Binder design against a YprB ribonuclease H-like domain

This site asks a binder to cover a small hydrophobic patch surrounded by charges of both signs. Burying the patch brings the binder close to arginines, carboxylates and a histidine, each of which needs a suitable partner or continued access to water. The target is a YprB ribonuclease H-like domain-containing protein from Nitrospirota, possibly a single domain of it, and the binder is a helical miniprotein of 74 residues. Every structure here is computed, and every gain or loss is an estimate rather than a measurement.

Target: MIESSFCFLPGVGPRSEPRLWEDGITTWAAFLARDSIQGIGRTRKALYNDSLSQAQDHRAIEDARYFGAALHQRDHWRLYDWLRSRALYLDIETDSFGQITVVGLYGRGQFTALVRGESLDRRRLFDEFLHYDLLVTFCGGTFDLPKLLASYPSLPLDHPHIDLCFLGKRLGYRGGLKSH

Starting binder: MKKKDLRRKIEELLENDELVQQLKDVFEAHSKSTSDEELEEIYARYRKVTRELRRKYNSDEIELIKEIVEESLK

In silico complex, binder last:
Amino acid sequence: MIESSFCFLPGVGPRSEPRLWEDGITTWAAFLARDSIQGIGRTRKALYNDSLSQAQDHRAIEDARYFGAALHQRDHWRLYDWLRSRALYLDIETDSFGQITVVGLYGRGQFTALVRGESLDRRRLFDEFLHYDLLVTFCGGTFDLPKLLASYPSLPLDHPHIDLCFLGKRLGYRGGLKSH
Amino acid sequence: MKKKDLRRKIEELLENDELVQQLKDVFEAHSKSTSDEELEEIYARYRKVTRELRRKYNSDEIELIKEIVEESLK
Repeated sequence: MIESSFCFLPGVGPRSEPRLWEDGITTWAAFLARDSIQGIGRTRKALYNDSLSQAQDHRAIEDARYFGAALHQRDHWRLYDWLRSRALYLDIETDSFGQITVVGLYGRGQFTALVRGESLDRRRLFDEFLHYDLLVTFCGGTFDLPKLLASYPSLPLDHPHIDLCFLGKRLGYRGGLKSH
Repeated sequence: MKKKDLRRKIEELLENDELVQQLKDVFEAHSKSTSDEELEEIYARYRKVTRELRRKYNSDEIELIKEIVEESLK
């Protein structure tokens, strides 16, 4: 799935990527196997080849965070098929003053609730996030992750992140929903 | 290879593989940390060691290595 993505290459956008696929260039390997591609000059082809070879190397060692940095946020969904078994679903609860009271974590078939004054602390959160390669939230890009980083600035939250709030859009259903 | 056999093989690596020992050192430092600055440095070390581990081991093996290292630090 991610190996069919070209959207991280400069100048390859929503119109260019499908045209590559229509021409039978459906993988990085297929792109690299061609000496030339219509509409792509020699200099750009060489630069794209370098970028795709680098992506292949990082994919081969399963470096998820490389792709989190290389892809625009809106494209992190392209990583799901690869990373779903190492995904951490995250949701927080706050009190009336906006302070975190519970961090809900679901991953590898296990649910964990970290409760303020009981089990919620910086080291436990840090440890939990180390075991996953993908974060999944519901509106977490605008609420949960900023709130967590404000309370725990050193958390390792450089994972690729899928915000279901923006992927599951329907008229009248945006915002306000809790993570599922 | 069965998970039991893979686990035994990886337990031997705790004694013999320098990268696995470096991961153990990272988790030990994490358990002793008291500040955000220490945690940032620990995470940077974690990323470097795990990148090198990913050159030698697949993701299933790495997760088992993490489990065994964590157990060894009880």

The patch consists of the target's Phe126 and Leu130. In the starting model, the binder's third helix lays Leu39, Tyr43 and Tyr46 across it. His30, from the binder's second helix, sits at its edge, and the fourth helix brings Glu63, Lys66 and Glu70 toward the target's Arg108 and His131. Each step changes the working design, meaning the best binder so far, and is judged against it. Changed residues always belong to the binder.

Step 1. Ser31→Asn, Arg55→Asp and Glu70→Arg, applied together, yield a binder predicted to be much looser. Beforehand, the backbone of Ser31 hydrogen-bonds to target Arg123, Arg55 grazes target Ile61, and Glu70 hydrogen-bonds to target His131. Glu70 also lies near the like charge of target Asp127, so arginine looks reasonable on charge alone. The variant has no reliable bound structure, however, and the loss cannot be assigned to any one change. The starting binder remains the working design.

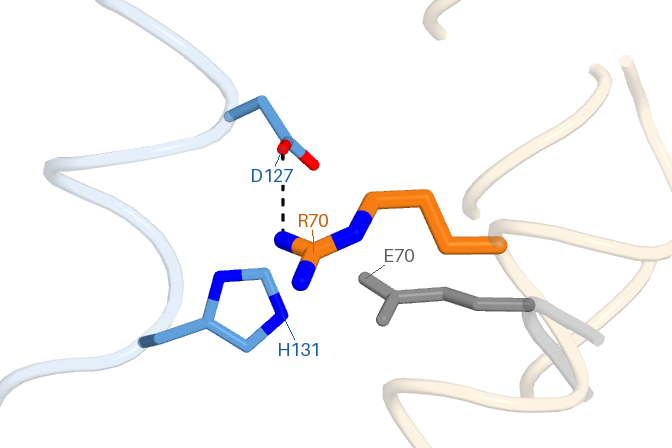
Glu70→Arg beside target Asp127 and His131, with the old side chain in gray, the new one in orange and target residues in blue. Each close-up shows one of several predicted models, with close polar atoms joined by dashes; a bond that most other predictions lack is treated as absent in the text.

Step 2. The variant with Ser31→Thr and Glu40→Asp shows a predicted gain in affinity. Thr31 gives up the backbone hydrogen bond to target Arg123 and only brushes that residue. Glu40 hardly reaches target Ser154, whereas the shorter Asp40 hydrogen-bonds to it. Farther away, binder Arg54 bonds to the backbone of target Glu62, binder Ser59 meets target Arg86, and binder Glu63 bonds to target His131. The benefit may come from this broader settling, and neither change can be credited alone. Both enter the working design.

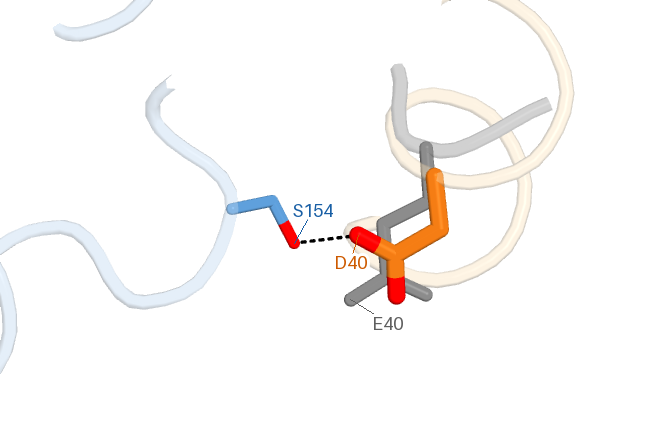
Glu40→Asp beside target Ser154.

Step 3. Under Tyr46→Trp and Glu63→Gln, predicted affinity moves sharply downward. Trp46 keeps the contact with target Leu130 and reaches target Arg65, but loses the tyrosine's hydrogen bond to the Leu130 backbone. Gln63 retains a hydrogen bond to target Arg108 in place of the salt bridge, and no longer engages target His131. A new salt bridge from binder Arg51 to target Asp63 evidently does not compensate. Neither change is kept.

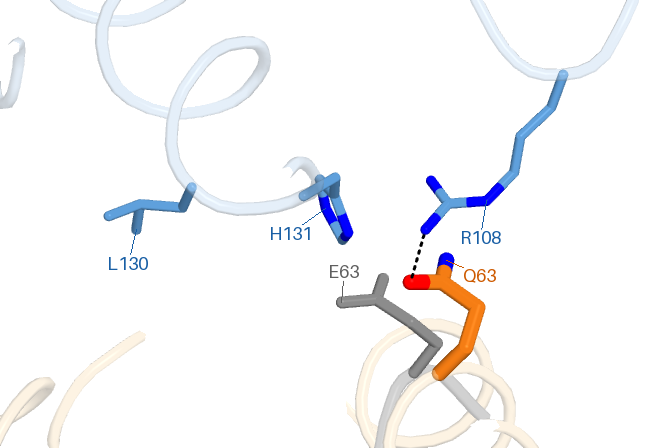
Glu63→Gln with target Arg108, Leu130 and His131.

Step 4. In silico, Tyr46→Trp alone should lower affinity. The indole again lies against target Arg65 and Leu130, without the hydroxyl that bonded to the Leu130 backbone. Binder Glu63 gains a salt bridge to target Arg86, while the contacts that binder Arg54 and Ser59 acquired in step 2 disappear. In this setting, extra ring surface seems not to repay the lost interactions. The milder loss than in step 3 suggests that Gln63 adds a cost there. The working design keeps Tyr46.

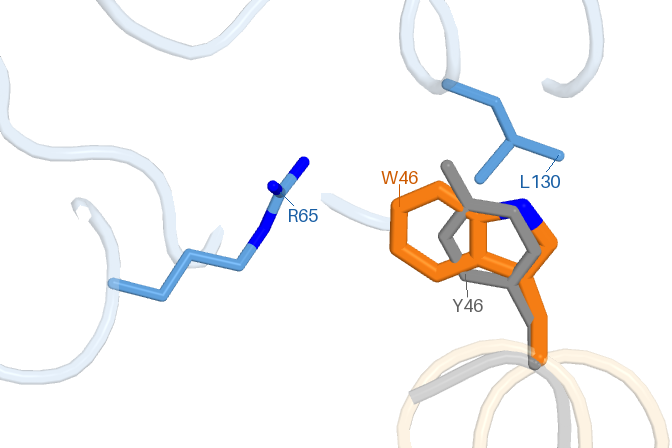
Tyr46→Trp with target Arg65 and Leu130.

Step 5. For His30→Tyr, Arg47→Lys and Glu63→Ala, predicted binding is far lower. All of the original residues have polar partners: His30 hydrogen-bonds to target Asp127, Arg47 pairs with target Asp158, and Glu63 engages target Arg108 and His131. Lysine preserves the charge, but tyrosine has a different reach and alanine has no polar group to offer. The model cannot place this variant with confidence, so the individual costs are unknown and the set is dropped.

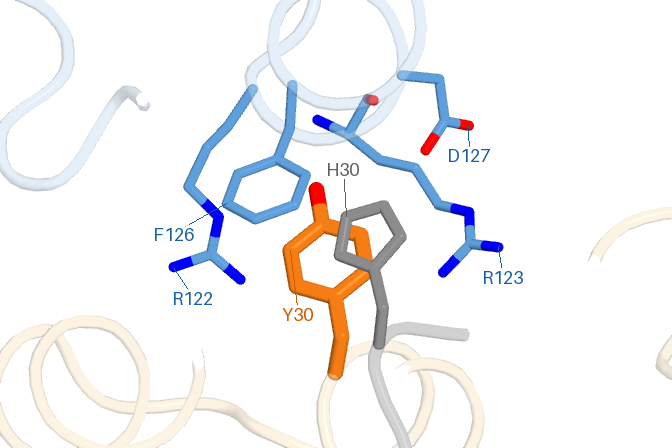
His30→Tyr among target Arg122, Arg123, Phe126 and Asp127.

Step 6. Per the model, Leu39→Met with Glu63→Tyr probably lowers affinity a great deal. Leu39 rests against target Arg122, Phe126 and Ser154, and methionine is a more flexible substitute. Tyrosine puts a bulky neutral ring where Glu63 pairs with target Arg108. The lost charge is a plausible cause, although the changes are not separated and no dependable complex emerges. The working design stands.

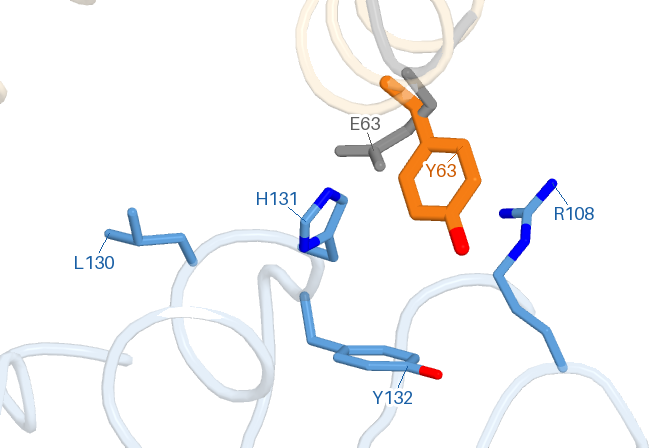
Glu63→Tyr near target Arg108, Leu130, His131 and Tyr132.

Step 7. Thr31→Ser, Tyr46→Phe and Arg54→Lys together yield a far looser binder in the prediction. Thr31 has little contact to lose, but phenylalanine lacks the hydroxyl that bonds to the backbone of target Leu130. Arg54 lies along target Ile61, bonds to the backbone of target Glu62 and pairs with target Asp133, a spread of interactions that lysine's single amine may struggle to match. The binding mode is too uncertain to check either idea, and all three changes are discarded.

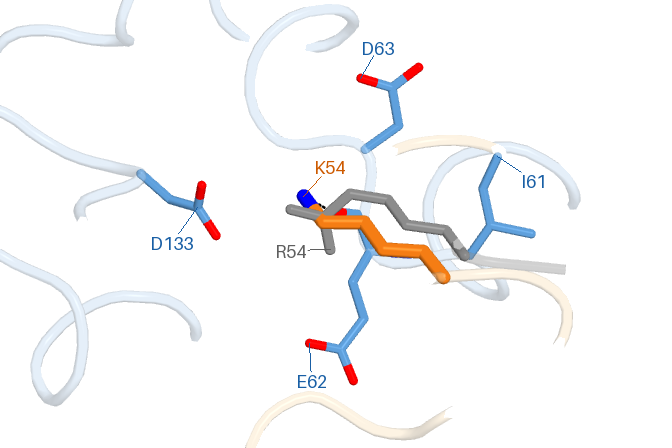
Arg54→Lys with target Ile61, Glu62, Asp63 and Asp133.

Step 8. Variant Glu70→Trp shows a large predicted loss in affinity. It removes the like charge near target Asp127, but also the carboxylate that hydrogen-bonds to target His131, and no trustworthy bound structure results. Because this change comes alone, it suggests that the bond outweighs the repulsion, or that the indole does not fit. Glu70 stays.

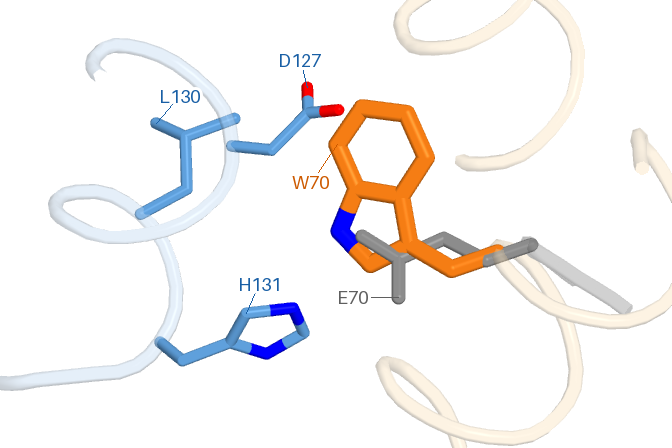
Glu70→Trp near target Asp127, Leu130 and His131.

Step 9. Under His30→Val, computed affinity falls steeply. Valine still touches target Phe126, but loses contact with target Arg123 and cannot hydrogen-bond to target Asp127. Binder Phe27 and Ile42 pick up contacts with target His131 and Phe126 respectively, while binder Glu63 loses its bond to His131 and meets target Arg86. The edge of the patch appears to need a residue that both packs and supplies a well-placed hydrogen bond. His30 is retained.

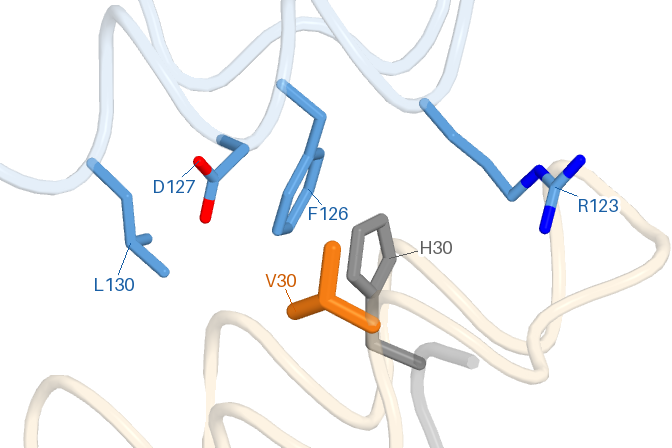
His30→Val with target Arg123, Phe126, Asp127 and Leu130.

Step 10. In silico, Leu39→Phe, Tyr46→Trp and Lys66→Ile together should raise affinity. Phe39 keeps the contacts with target Arg122 and Phe126 and trades target Ser154 for Arg123, while binder Ile42 also closes onto Phe126. Trp46 spans target Arg65 and Leu130. Ile66 only skims target His131 and lacks the lysine's bond to the Leu130 backbone. Binder Glu63 loses its bond to His131, and binder Glu70 is no longer close to target Asp127. Fuller hydrophobic coverage may outweigh the lost hydrogen bonds. Since Trp46 alone is unfavorable in step 4, the gain presumably depends on one or both of its companions. All three join the working design.

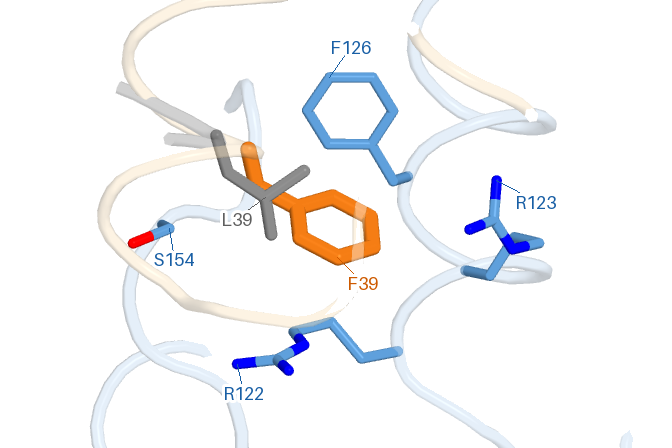
Leu39→Phe among target Arg122, Arg123, Phe126 and Ser154.

Step 11. For Glu67→Arg, predicted binding is higher. Glu67 has no persistent partner, whereas Arg67 lies against target His131. Binder Glu63 regains its contact and hydrogen bond with His131, and the backbone of binder Ser59 bonds to target Glu62. The improvement comes despite a new positive charge near target Arg108, which suggests that enclosing the histidine is worth some repulsion. Arg67 is carried forward.

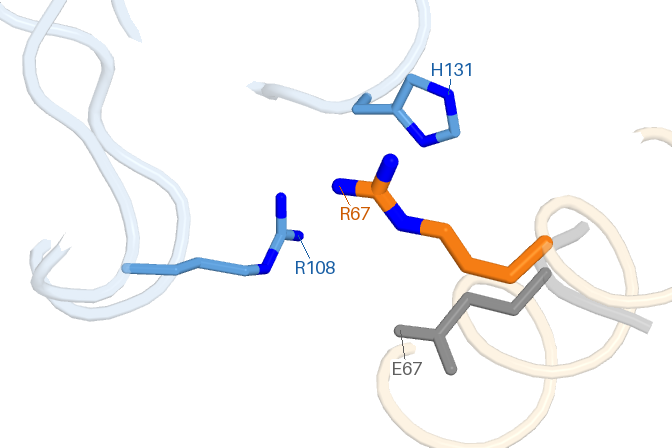
Glu67→Arg with target Arg108 and His131.

Step 12. Per the model, Glu63→Gln probably lowers affinity. Glutamine is nearly the same size, so this mainly probes the carboxylate. The salt bridge to target Arg108 becomes a neutral hydrogen bond, and both this residue and binder Ile66 lose touch with target His131. A need for negative charge here would also fit the losses in the variants carrying alanine and tyrosine. The working design keeps Glu63.

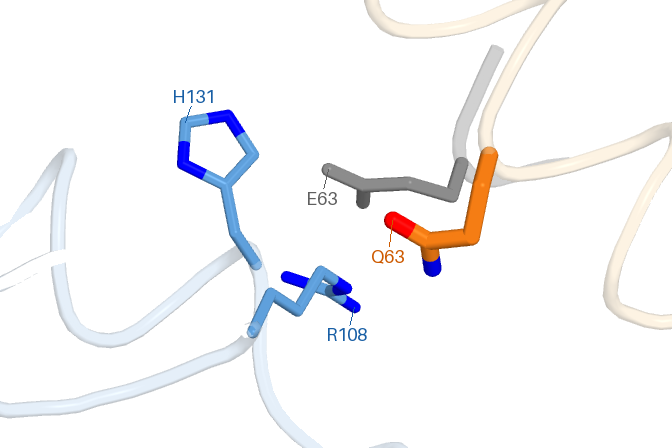
Glu63→Gln with target Arg108 and His131.

Step 13. His30→Val, Glu63→Gln and Glu70→Ser, applied together, yield a binder expected to be much looser. The binder shifts on the target. Val30 keeps only its contact with target Phe126, and neither Gln63 nor Ser70 has a lasting partner. Binder Ser59 loses its backbone bond to target Glu62 and its contact with target Arg86. Removing the bonds to target Asp127, Arg108 and His131 at once probably leaves too little to hold the orientation. None of the changes is adopted.

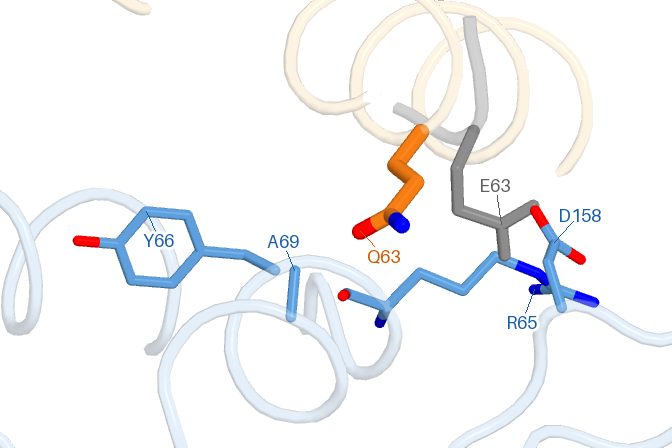
Glu63→Gln, with the old binder laid onto the new pose, near target Arg65, Tyr66, Ala69 and Asp158.

Step 14. Variant His30→Val, now on the current working design, shows a large predicted loss in affinity. Contact with target Phe126 survives, but the bond to target Asp127 and the backbone bond to target Arg123 do not. Binder Glu70 gains packing with target His131, while binder Ser59 and Glu63 loosen their contacts. The agreement with step 9 suggests that the added aromatic bulk cannot replace the histidine's role. His30 stays.

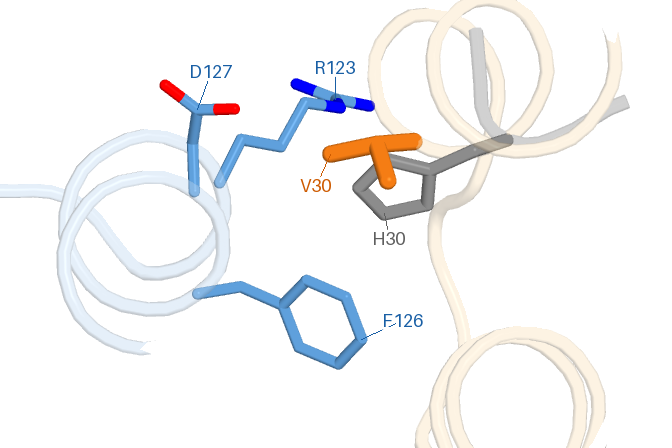
His30→Val with target Arg123, Phe126 and Asp127.

Step 15. Under Ser35→Gln and Asp40→Phe, modelled affinity drops markedly. Ser35, in a binder loop, has only glancing contact with target Arg122, and Asp40 by now has equally little with target Ser154. Such light contacts do not explain the loss. Both replacements are larger and might crowd this edge, but there is no credible bound structure in which to check. Both are left out.

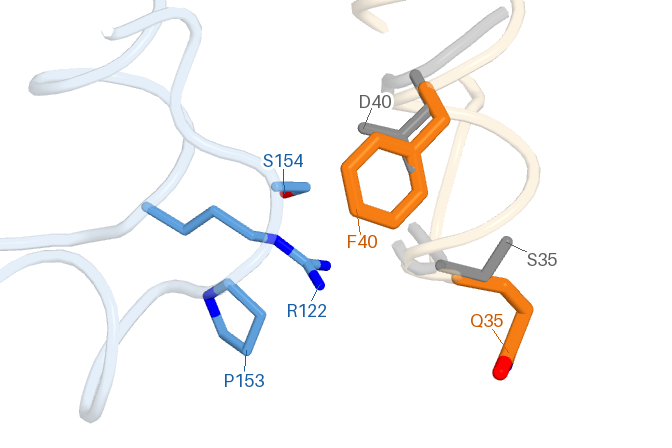
Asp40→Phe and Ser35→Gln near target Arg122, Pro153 and Ser154.

Step 16. In silico, Glu63→Gln with Glu70→Ser should lower affinity greatly. The pair removes the carboxylates that hydrogen-bond to target His131, along with the salt bridge to target Arg108, and the model finds no convincing placement. The loss exceeds that for Gln63 alone in step 12, suggesting that Glu70 contributes too. The working design is unchanged.

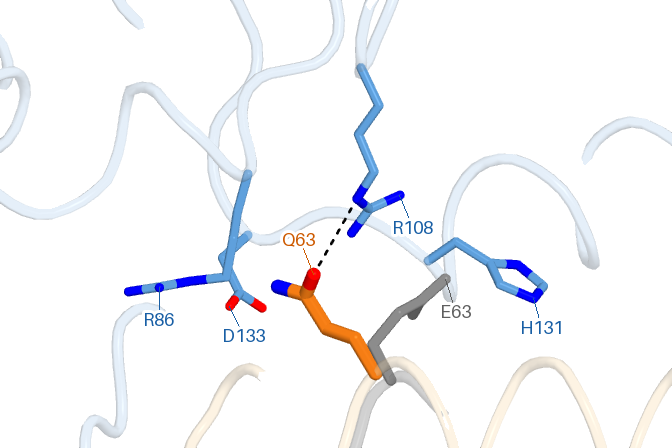
Glu63→Gln with target Arg86, Arg108, His131 and Asp133.

The best design overall is the one from step 11, carrying Ser31→Thr, Leu39→Phe, Glu40→Asp, Tyr46→Trp, Lys66→Ile and Glu67→Arg. It is predicted to bind far better than the starting binder, and its interface is modelled with confidence.

Final binder: MKKKDLRRKIEELLENDELVQQLKDVFEAHTKSTSDEEFDEIYARWRKVTRELRRKYNSDEIELIIRIVEESLK

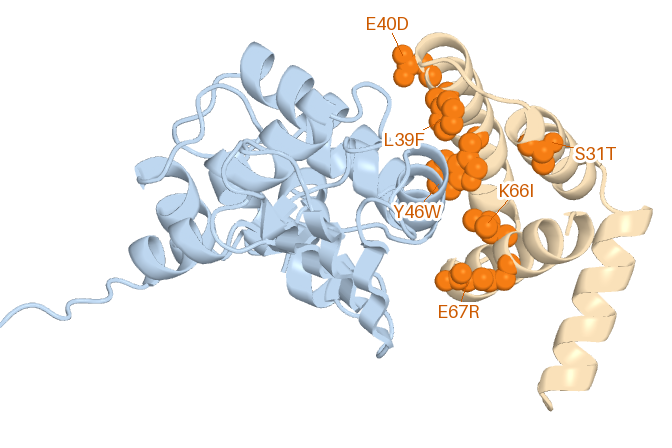
The final complex, with the target in pale blue, the binder in pale orange and side chains that differ from the start as orange spheres.

The predictions favor a largely aromatic cover over target Phe126 and Leu130, supplied by binder Phe27, Phe39, Ile42, Tyr43 and Trp46. Trp46 is favored only in the company of Phe39 and Ile66. At the edge of the patch, the preferred residue at binder position 30 is histidine, which touches Phe126 and bonds to target Asp127. Around target His131, the models favor glutamates at binder positions 63 and 70, with Glu63 also pairing with target Arg108, and an arginine at 67 packing alongside Ile66.

The rest of the rim has complementary charges in the final model: binder Asp36 with target Arg122, binder Arg47 with target Asp158, and binder Arg54 with target Asp133. Binder Tyr43 also bonds to target Arg65 and Asp158. None of these binder positions is changed on its own, so their individual worth is uncertain.

The predictions disfavor valine at binder position 30, neutralizing Glu63, tryptophan at 70, and enlarging positions 35 and 40 together. They also caution against treating every nearby like charge as a defect, since the favored design accepts one at both binder Arg47 and Arg67. What they favor throughout is added packing that leaves the side chains at binder positions 30, 63 and 70 intact.